# Reading a nanobody interface with a TusA-related sulfurtransferase

The nanobody in this series covers a patch of a TusA-related sulfurtransferase from Bacillota that is made up of one side of a helix, a short hydrophobic strand and the neighbouring loops, which mix charged and nonpolar residues. All structures and all changes in binding described here come from computation, and none has been checked by experiment.

Target sequence: MTKQEFLKKIDTDKLNIGEYIIILDKLSDAPLVLGCVYDQGVWNVYETRERGGHFIIKKIDNEDEAFDYFYKIVLSQHNRLNN

Starting nanobody: EVQLVESGGGLVQPGGSLRLSCAASGRDFSNYYMAWYRQAPGKGRELVAGISGVGVTVYADSVKGRFTISRDNAKNTLYLQMNSLRPEDTAVYYCVAARIAVTDYYGNVQLIIEYWGQGTLVTVSS

Here is the predicted structure of the unmutated complex.
């Protein structure tokens, strides 16, 4: 899915990720972030630790694949809260 | 179910200060991204400030350095300290609770808002 389709889908699917926030188009070291940023020709899907600092989960060349994967990360966090 | 009740609005002179409060009822307050929106007469609603459950903040450019958002998760309360108030800050201020906040490099914020408060009027006039 595209970035715009991703934004629409997380709204439509009524996801809830608790204390986490989503940051797009920027690498952040703020605590409790799920992020997806284009850098040096690749999409970086990352998260940050509870005390801050980022961890790259996966690098993906294609935008549609990157946001498909990132949606799964966001959905996984949603499922943890509704467990 | 969450109910949001704002208070602290009123009439204030330019250069003055107000502190808005939003009392939240219900469970899991810390799981919500909390924010203040405002709506000036004849205008759309705009984001003023937002704060995550762990205290990560964002501000509209028009209020940076003048307004401070904060929250007390133990008391289920959101605050907005408004200093150096200007006539253009005149608006109804709304407390909101969002399931998801998305921000970008430019500070643009998209919230998936689940609950809105009723609003509190702030008037800045001589």
């Amino acid at each position: 899915m595209t970035k715009q389709e991703f934004l629409k889908k997380i709204d439509t699917d009524k996801l809830n990720i608790g204390e986490y926030i989503i940051i797009l188009d920027k690498l952040s070291d703020a605590p409790l972030v799920l992020g997806c940023v284009y850098d040096q020709g690749v999409w970086n899907v990352y998260e940050t630790r509870e005390r801050g600092g980022h961890f790259i989960i996966k690098k993906i060349d294609n935008e549609d694949e990157a946001f498909d994967y990132f949606y799964k990360i966001v959905l996984s966090q949603h499922n943890r809260l509704n467990n | 179910e969450v109910q949001l009740v704002e208070s602290g609005g009123g009439l204030v002179q330019p250069g003055g200060s107000l502190r808005l409060s939003c009392a939240a009822s219900g469970r899991d307050f810390s799981n919500y991204y909390m924010a203040w929106y405002r709506q000036a007469p004849g205008k759309g609603r705009e984001l003023v400030a937002g704060i995550s459950g762990v205290g990560v903040t964002v501000y509209a450019d028009s209020v940076k350095g003048r307004f401070t958002i904060s929250r007390d998760n133990a008391k289920n309360t959101l605050y907005l300290q408004m200093n150096s108030l200007r006539p253009e800050d005149t608006a109804v201020y709304y407390c909101v609770a969002a399931r998801i906040a998305v921000t970008d490099y430019y500070g643009n914020v998209q919230l998936i808002i689940e609950y809105w408060g009723q609003g509190t009027l702030v008037t800045v006039s001589s």

Residues are numbered sequentially along each chain, without an antibody numbering scheme. Each trial makes one substitution in the parent sequence, meaning the best design so far, and is compared with it. CDR1, CDR2 and CDR3 are the nanobody's three binding loops.

## 1. Ile100Phe

What happens when Ile100 in CDR3 becomes an aromatic phenylalanine? The starting nanobody cannot be placed reliably on the target, so the isoleucine's contacts are unknown.

The variant is expected to be a weaker binder, and Ile100 stays. Its placement is also uncertain, which leaves no contacts to explain the result.

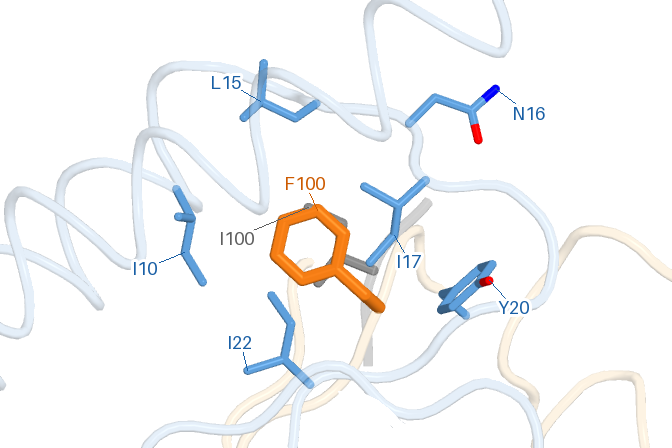
Ile100Phe is shown with the old side chain in gray, the new one in orange and target residues, including Ile10, Leu15 and Ile22, in blue. Here and below, any dashes link polar atoms that lie close in one sampled model; the description keeps to bonds found in a majority of the models.

## 2. Ile100Leu

How does leucine, the same size but branched differently, compare with Ile100? Again, the isoleucine has no dependable contacts to start from.

Ile100Leu is expected to give a weaker binder and is set aside. The complex remains uncertain, so a preference for isoleucine's shape is only a guess.

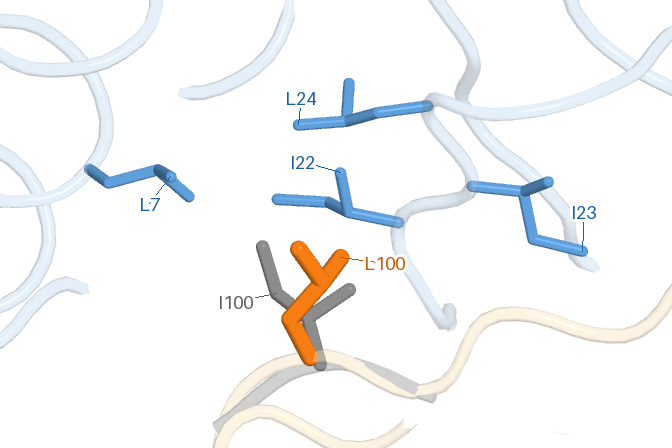
Ile100Leu appears near target Leu7, Ile22, Ile23 and Leu24, with the old binder superimposed on the new pose.

## 3. Ile113Asn

What does a small polar amide do in place of Ile113 in CDR3? The isoleucine's partners cannot be assigned in the parent sequence.

This design is expected to be a much stronger binder and becomes the parent sequence. The nanobody now has a well-defined placement, with Asn113 resting against target Lys14 and hydrogen bonding to it. An amide can accept a bond from lysine, as isoleucine cannot, and this may help anchor the loop.

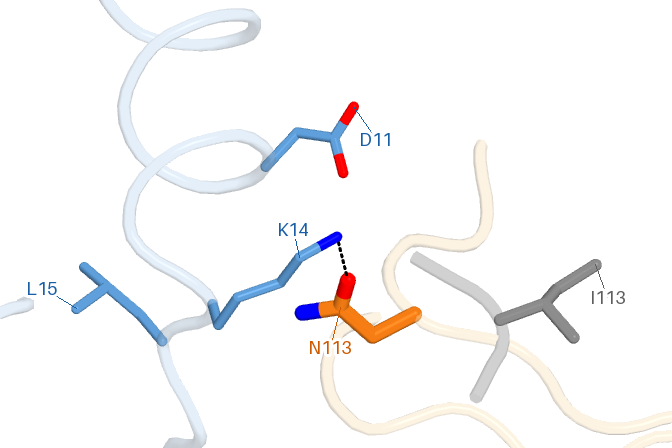
Ile113Asn is shown beside target Asp11, Lys14 and Leu15.

## 4. Ser52Arg

What follows when Ser52 in CDR2 grows into an arginine? The serine only grazes target Glu19 and Ile21.

Predicted binding is about the same, so serine stays. Arg52 hydrogen bonds to the backbone of target Glu19, Pro31 and Leu32 and lies against Ile21. However, binder Tyr33 loses its contact with Ile21, and binder Val54 loses Pro31 and Leu32. The gains and losses plausibly cancel.

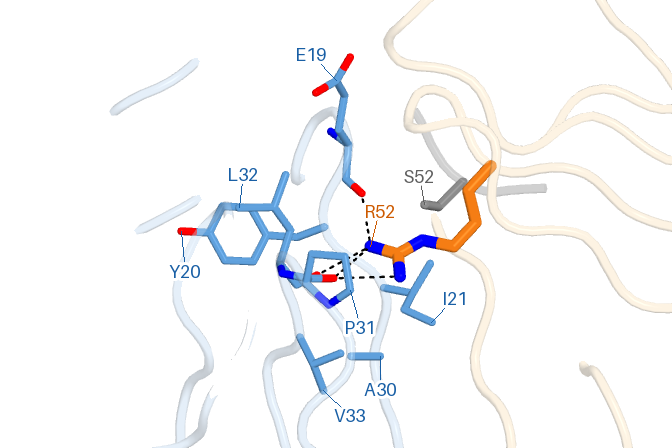
Ser52Arg is drawn among target residues including Glu19, Ile21, Pro31 and Leu32.

## 5. Asn113His

How does histidine fare in place of Asn113? The asparagine both touches target Lys14 and hydrogen bonds to it.

A weaker binder is expected, and Asn113 is retained. His113 still lies against Lys14, but the hydrogen bond is gone. Taken with the isoleucine result, this suggests that the bond matters more than simple contact.

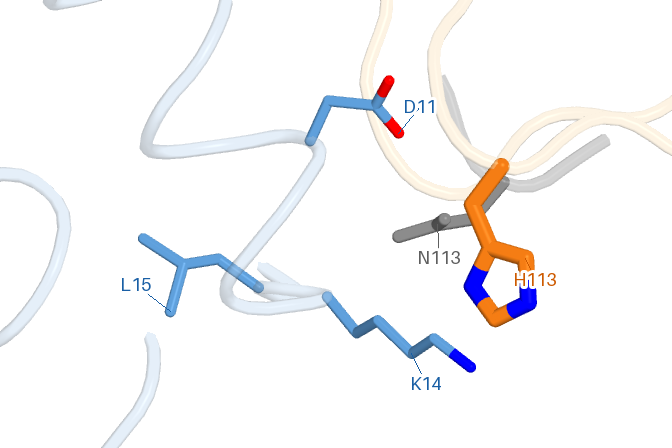
Asn113His appears with target Asp11, Lys14 and Leu15.

## 6. Tyr105Lys

What comes of exchanging Tyr105 in CDR3 for lysine? The tyrosine makes only glancing contact with target Leu24, Asp25 and Lys26.

The lysine variant is expected to be a stronger binder, and the substitution is carried forward. Lys105 settles against target Asp25. A flexible, positively charged side chain probably suits this acidic neighbour, although no salt bridge is seen.

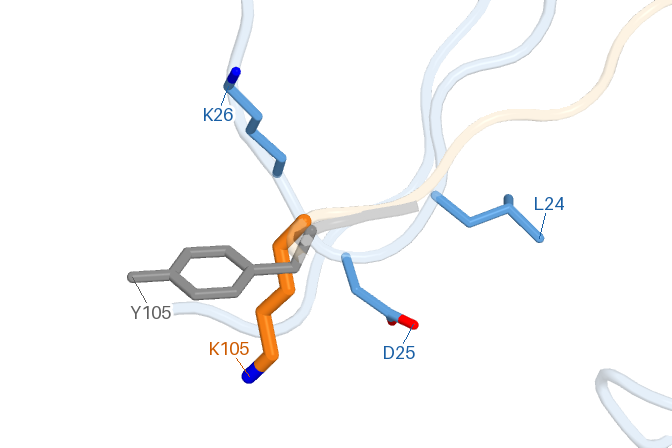
Tyr105Lys is shown next to target Leu24, Asp25 and Lys26.

## 7. Arg99Asp

What does reversing a CDR3 charge with Arg99Asp do? The arginine lies against target Asn16.

The result is expected to be a much weaker binder, so Arg99 stays. Asp99 still touches Asn16, and binder Asn113 gains packing against target Lys14, so the contacts do not explain the drop. The target carries a net negative charge, which may disfavor an added carboxylate.

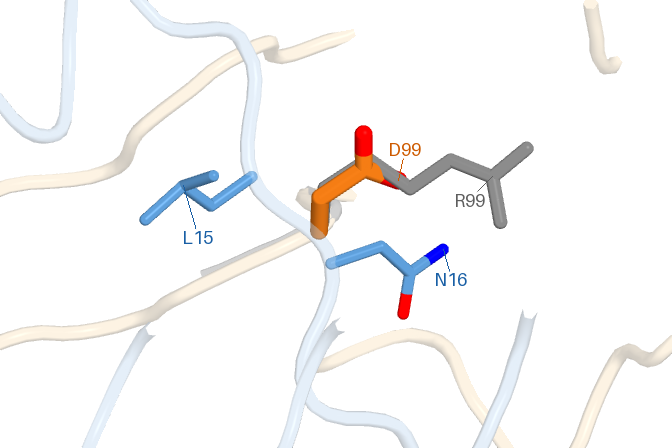
Arg99Asp is drawn with target Leu15 and Asn16.

## 8. Asn31Ser

How does the design respond when Asn31 in CDR1 shrinks to serine? The asparagine rests on target Gly18.

No real change in binding is expected, and the parent sequence stands. Ser31 keeps the Gly18 contact. Binder Asn113 loses its hydrogen bond to target Lys14 in this model, a caution against making that one bond explain too much.

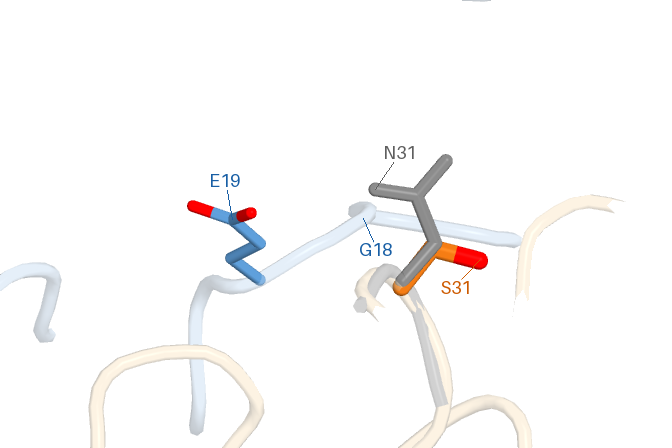
Asn31Ser appears beside target Gly18 and Glu19.

## 9. Gly53Val

What if Gly53 in CDR2 gains a side chain by becoming valine? The glycine just brushes target Glu19.

A much weaker binder is expected, and glycine is kept. Val53 presses on Glu19, while binder Val54 loses that residue and binder Val56 loses target Ala30. Binder Asn113 gains packing with target Lys14 and a bond to the Leu15 backbone. The added bulk seems to shift CDR2 at a cost these gains do not repay.

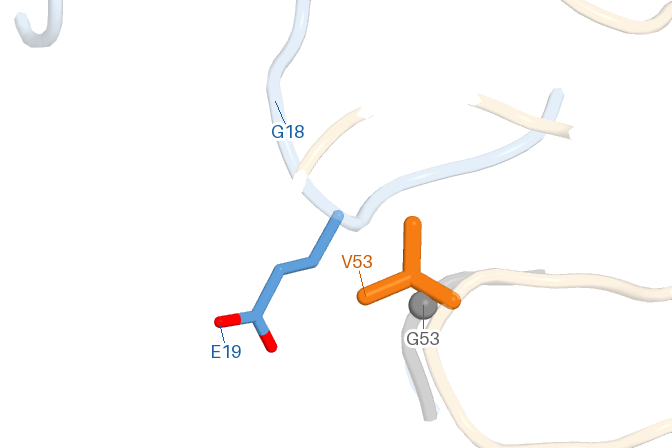
Gly53Val is shown with target Gly18 and Glu19.

## 10. Asp28Asn

What is the effect of removing a CDR1 charge with Asp28Asn? The aspartate has no persistent contact with the target.

The variant is expected to bind about as well as the parent sequence and is not adopted. Asn28 likewise finds no steady partner, probably because this position lies outside the interface.

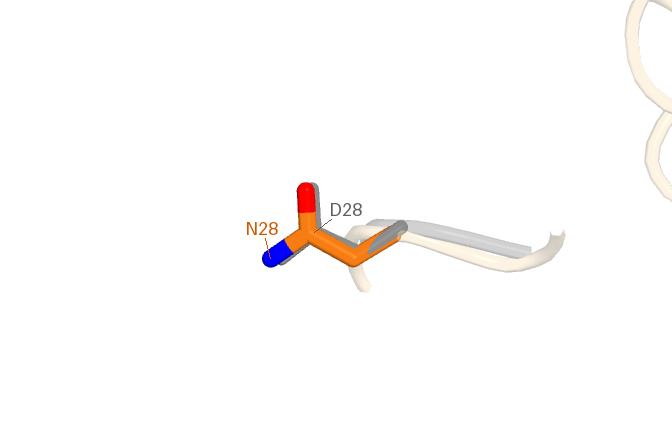
Asp28Asn is shown with no target residue near enough to draw.

## 11. Arg99Ile

How does a neutral, hydrophobic isoleucine compare with Arg99? In the parent sequence, the arginine touches target Asn16.

Arg99Ile is expected to make a weaker binder and is dropped. Ile99 keeps the Asn16 contact, binder Ser30 gains a hydrogen bond to target Glu19, and binder Lys105 reaches target Lys26. None of this explains a loss, but the order of arginine, then isoleucine, then aspartate fits a preference for positive charge.

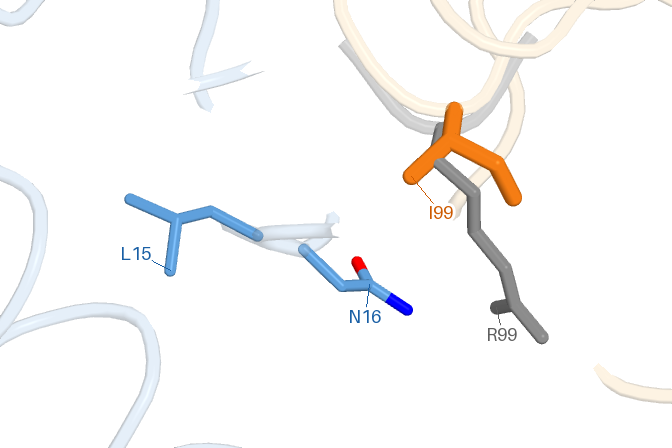
Arg99Ile appears alongside target Leu15 and Asn16.

## 12. Gln110Arg

What happens when Gln110 in CDR3 becomes a longer, charged arginine? The glutamine scarcely reaches Leu7 on the target helix.

Binding is predicted to stay level, so Gln110 remains. Arg110 makes fuller contact with Leu7, but this apparently adds little, perhaps because it lies at the rim of the interface.

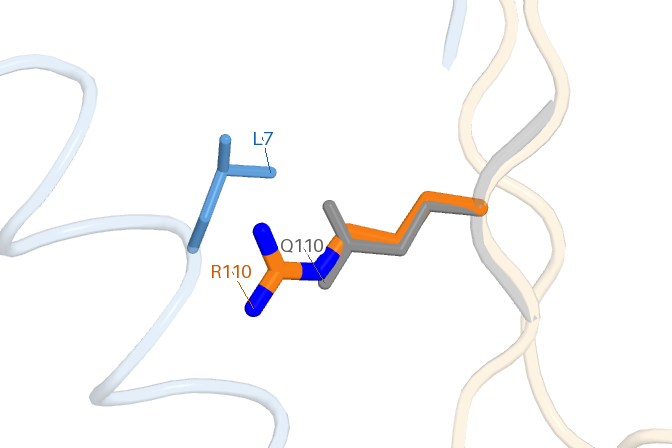
Gln110Arg is drawn next to target Leu7.

## 13. Ile112Pro

What does proline do in place of Ile112 in CDR3? The isoleucine sits against Ile10 and Asp11 on the target helix.

This variant is expected to be a much weaker binder, and isoleucine stays. Pro112 touches the same residues and binder Asn113 gains packing with target Lys14, but binder Ile100 loses target Leu15. Proline restricts the backbone and lacks an amide hydrogen, so it may distort the loop beyond its own position.

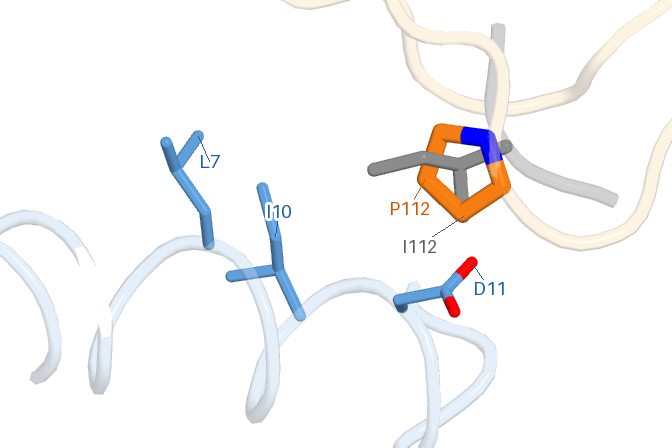
Ile112Pro is shown against target Leu7, Ile10 and Asp11.

## 14. Lys105Asn

How does a shorter, neutral asparagine serve in place of Lys105? The lysine lies against target Asp25.

The expectation is a weaker binder, so Lys105 is kept. Asn105 leaves Asp25 to touch and hydrogen bond with target Lys26, and binder Asn113 gains packing with target Lys14. Lysine outranks both neutral residues tried here, which supports the idea of an attraction to Asp25.

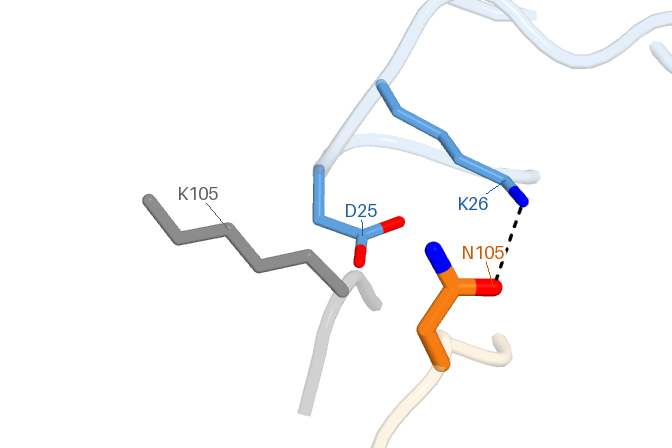
Lys105Asn appears with target Asp25 and Lys26, with the old binder overlaid on the new pose.

## 15. Asn31Arg

What if Asn31 in CDR1 is enlarged to arginine? The asparagine's partner is target Gly18.

Neither a stronger nor a weaker binder is expected, and Asn31 stays. Arg31 meets Gly18 just as asparagine and serine do, suggesting that this contact depends little on size or charge.

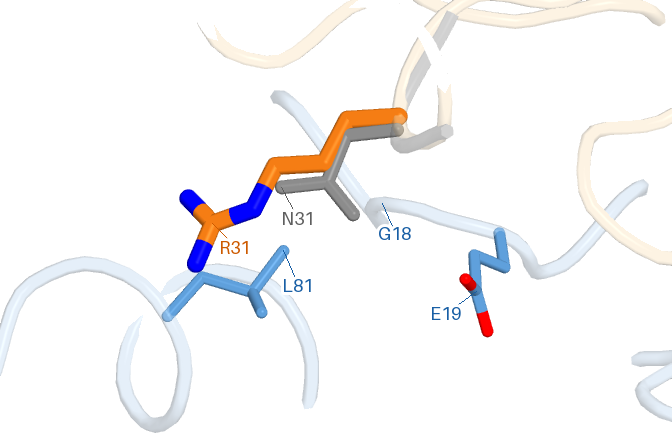
Asn31Arg is drawn with target Gly18, Glu19 and Leu81.

## 16. Gln110Ile

What comes of making Gln110 a hydrophobic isoleucine? The glutamine only skims target Leu7.

Expected binding is essentially unchanged, and the substitution is not kept. Ile110 also makes only faint contact with Leu7. Polar, charged and nonpolar residues all fare alike here, as would suit a peripheral position.

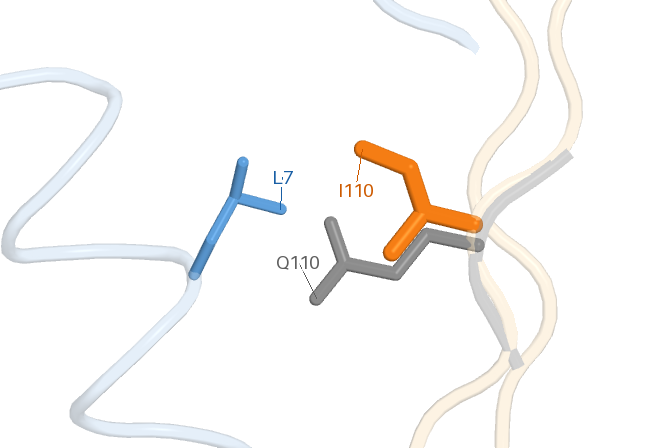
Gln110Ile is shown near target Leu7.

## 17. Gly53His

How does CDR2 respond to a histidine ring in place of Gly53? The glycine lightly touches target Glu19.

Gly53His is expected to yield a much weaker binder and is discarded. The nanobody can no longer be placed reliably, so there are no new contacts to read. Since valine also does poorly, the position probably needs glycine's small size or its backbone freedom.

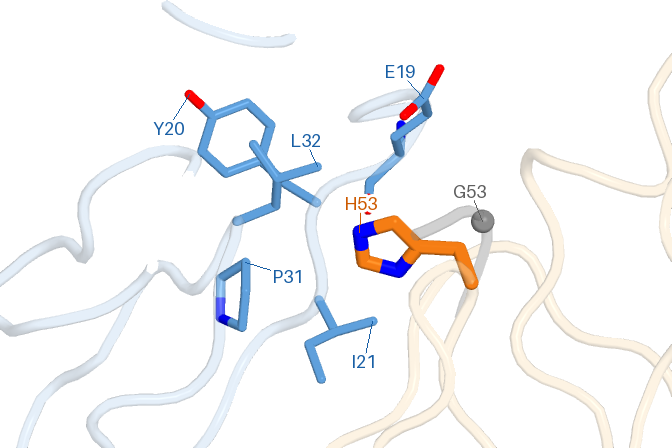
Gly53His appears among target residues including Glu19, Ile21, Pro31 and Leu32.

## 18. Val102Leu

What difference does one more carbon make when Val102 in CDR3 becomes leucine? The valine nestles among target Leu7, Ile22 and Leu24.

The leucine variant is expected to be a much weaker binder, so valine remains. Leu102 holds on to Ile22 alone, and binder Asn113 loses its hydrogen bond to target Lys14. The hollow between helix and strand appears to fit valine's compact shape, so even a conservative substitution can unsettle the loop.

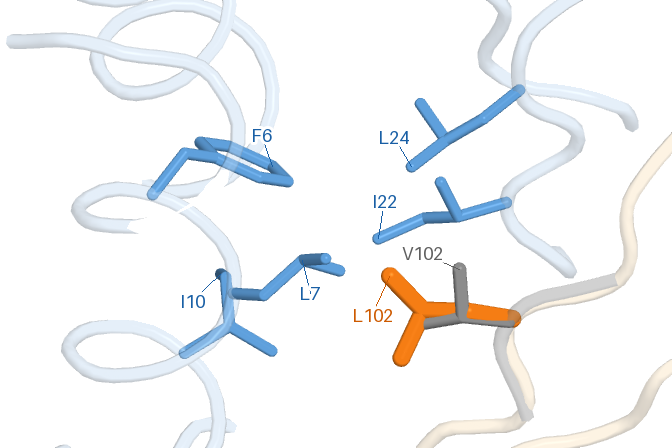
Val102Leu is drawn with target residues including Leu7, Ile22 and Leu24.

## 19. Thr103Ile

What happens when Thr103 in CDR3 becomes isoleucine? The threonine's backbone hydrogen bonds to the backbone of Ile22 and Leu24 in the target strand.

A stronger binder is expected, and the substitution joins the parent sequence. Ile103 keeps those bonds, and binder Lys105 gains a backbone bond with target Leu24. Isoleucine retains threonine's strand-favoring branch at the beta carbon and may better suit the hydrophobic surroundings, helping the pairing extend.

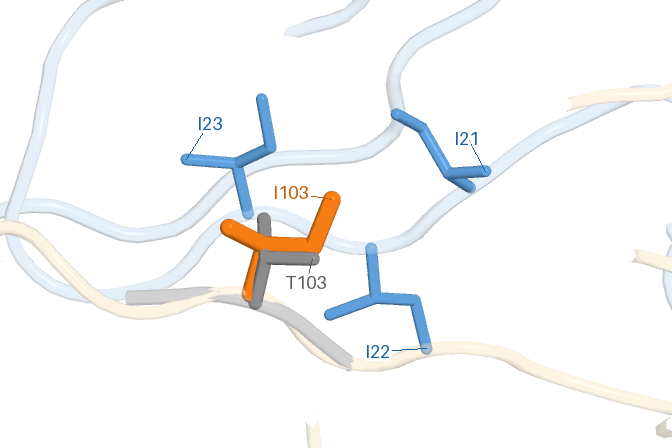
Thr103Ile is shown beside target Ile21, Ile22 and Ile23.

## Which design ranks highest?

The best design combines Ile113Asn, Tyr105Lys and Thr103Ile. It is expected to be a much stronger binder than the starting nanobody, and its interface is modelled with confidence.

Final nanobody: EVQLVESGGGLVQPGGSLRLSCAASGRDFSNYYMAWYRQAPGKGRELVAGISGVGVTVYADSVKGRFTISRDNAKNTLYLQMNSLRPEDTAVYYCVAARIAVIDKYGNVQLINEYWGQGTLVTVSS

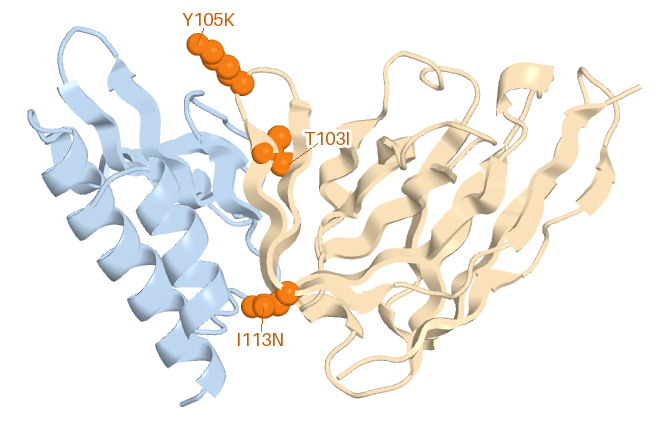
The whole final complex is shown with the target in pale blue, the binder in pale orange and the side chains that differ from the start as orange spheres.

## What does this target want from a binder?

The predictions favor a CDR3 that pairs with the target strand, backbone to backbone. Binder Ala101, Ile103 and Lys105 make these bonds along target Ile22 and Leu24, and isoleucine is preferred to threonine at position 103.

Beside that pairing, they favor hydrophobic side chains of particular shapes. Binder Ile100 lies among target Ile10, Leu15, Asn16, Ile17 and Ile22. Binder Val102 spans target Leu7, Ile22 and Leu24, and binder Ile112 covers target Ile10 and Asp11. From the other loops, Tyr33 meets target Ile21, while Val54 and Val56 cover target Glu19 and Ala30 to Leu32, though these three binder positions are never varied.

Among the binder's polar positions, the preferred residues are asparagine at 113, bonding to target Lys14, lysine at 105 beside target Asp25, and arginine at 99 against target Asn16. The substitutions tried at binder positions 28, 31, 52 and 110 make little predicted difference, even when they add contacts.

The predictions most strongly disfavor bulk at binder position 53, aspartate at 99, leucine at 102 and proline at 112. They also count against isoleucine or histidine at 113, the neutral residues tried at 99 and 105 and, on the evidence of uncertain complexes, phenylalanine or leucine at 100.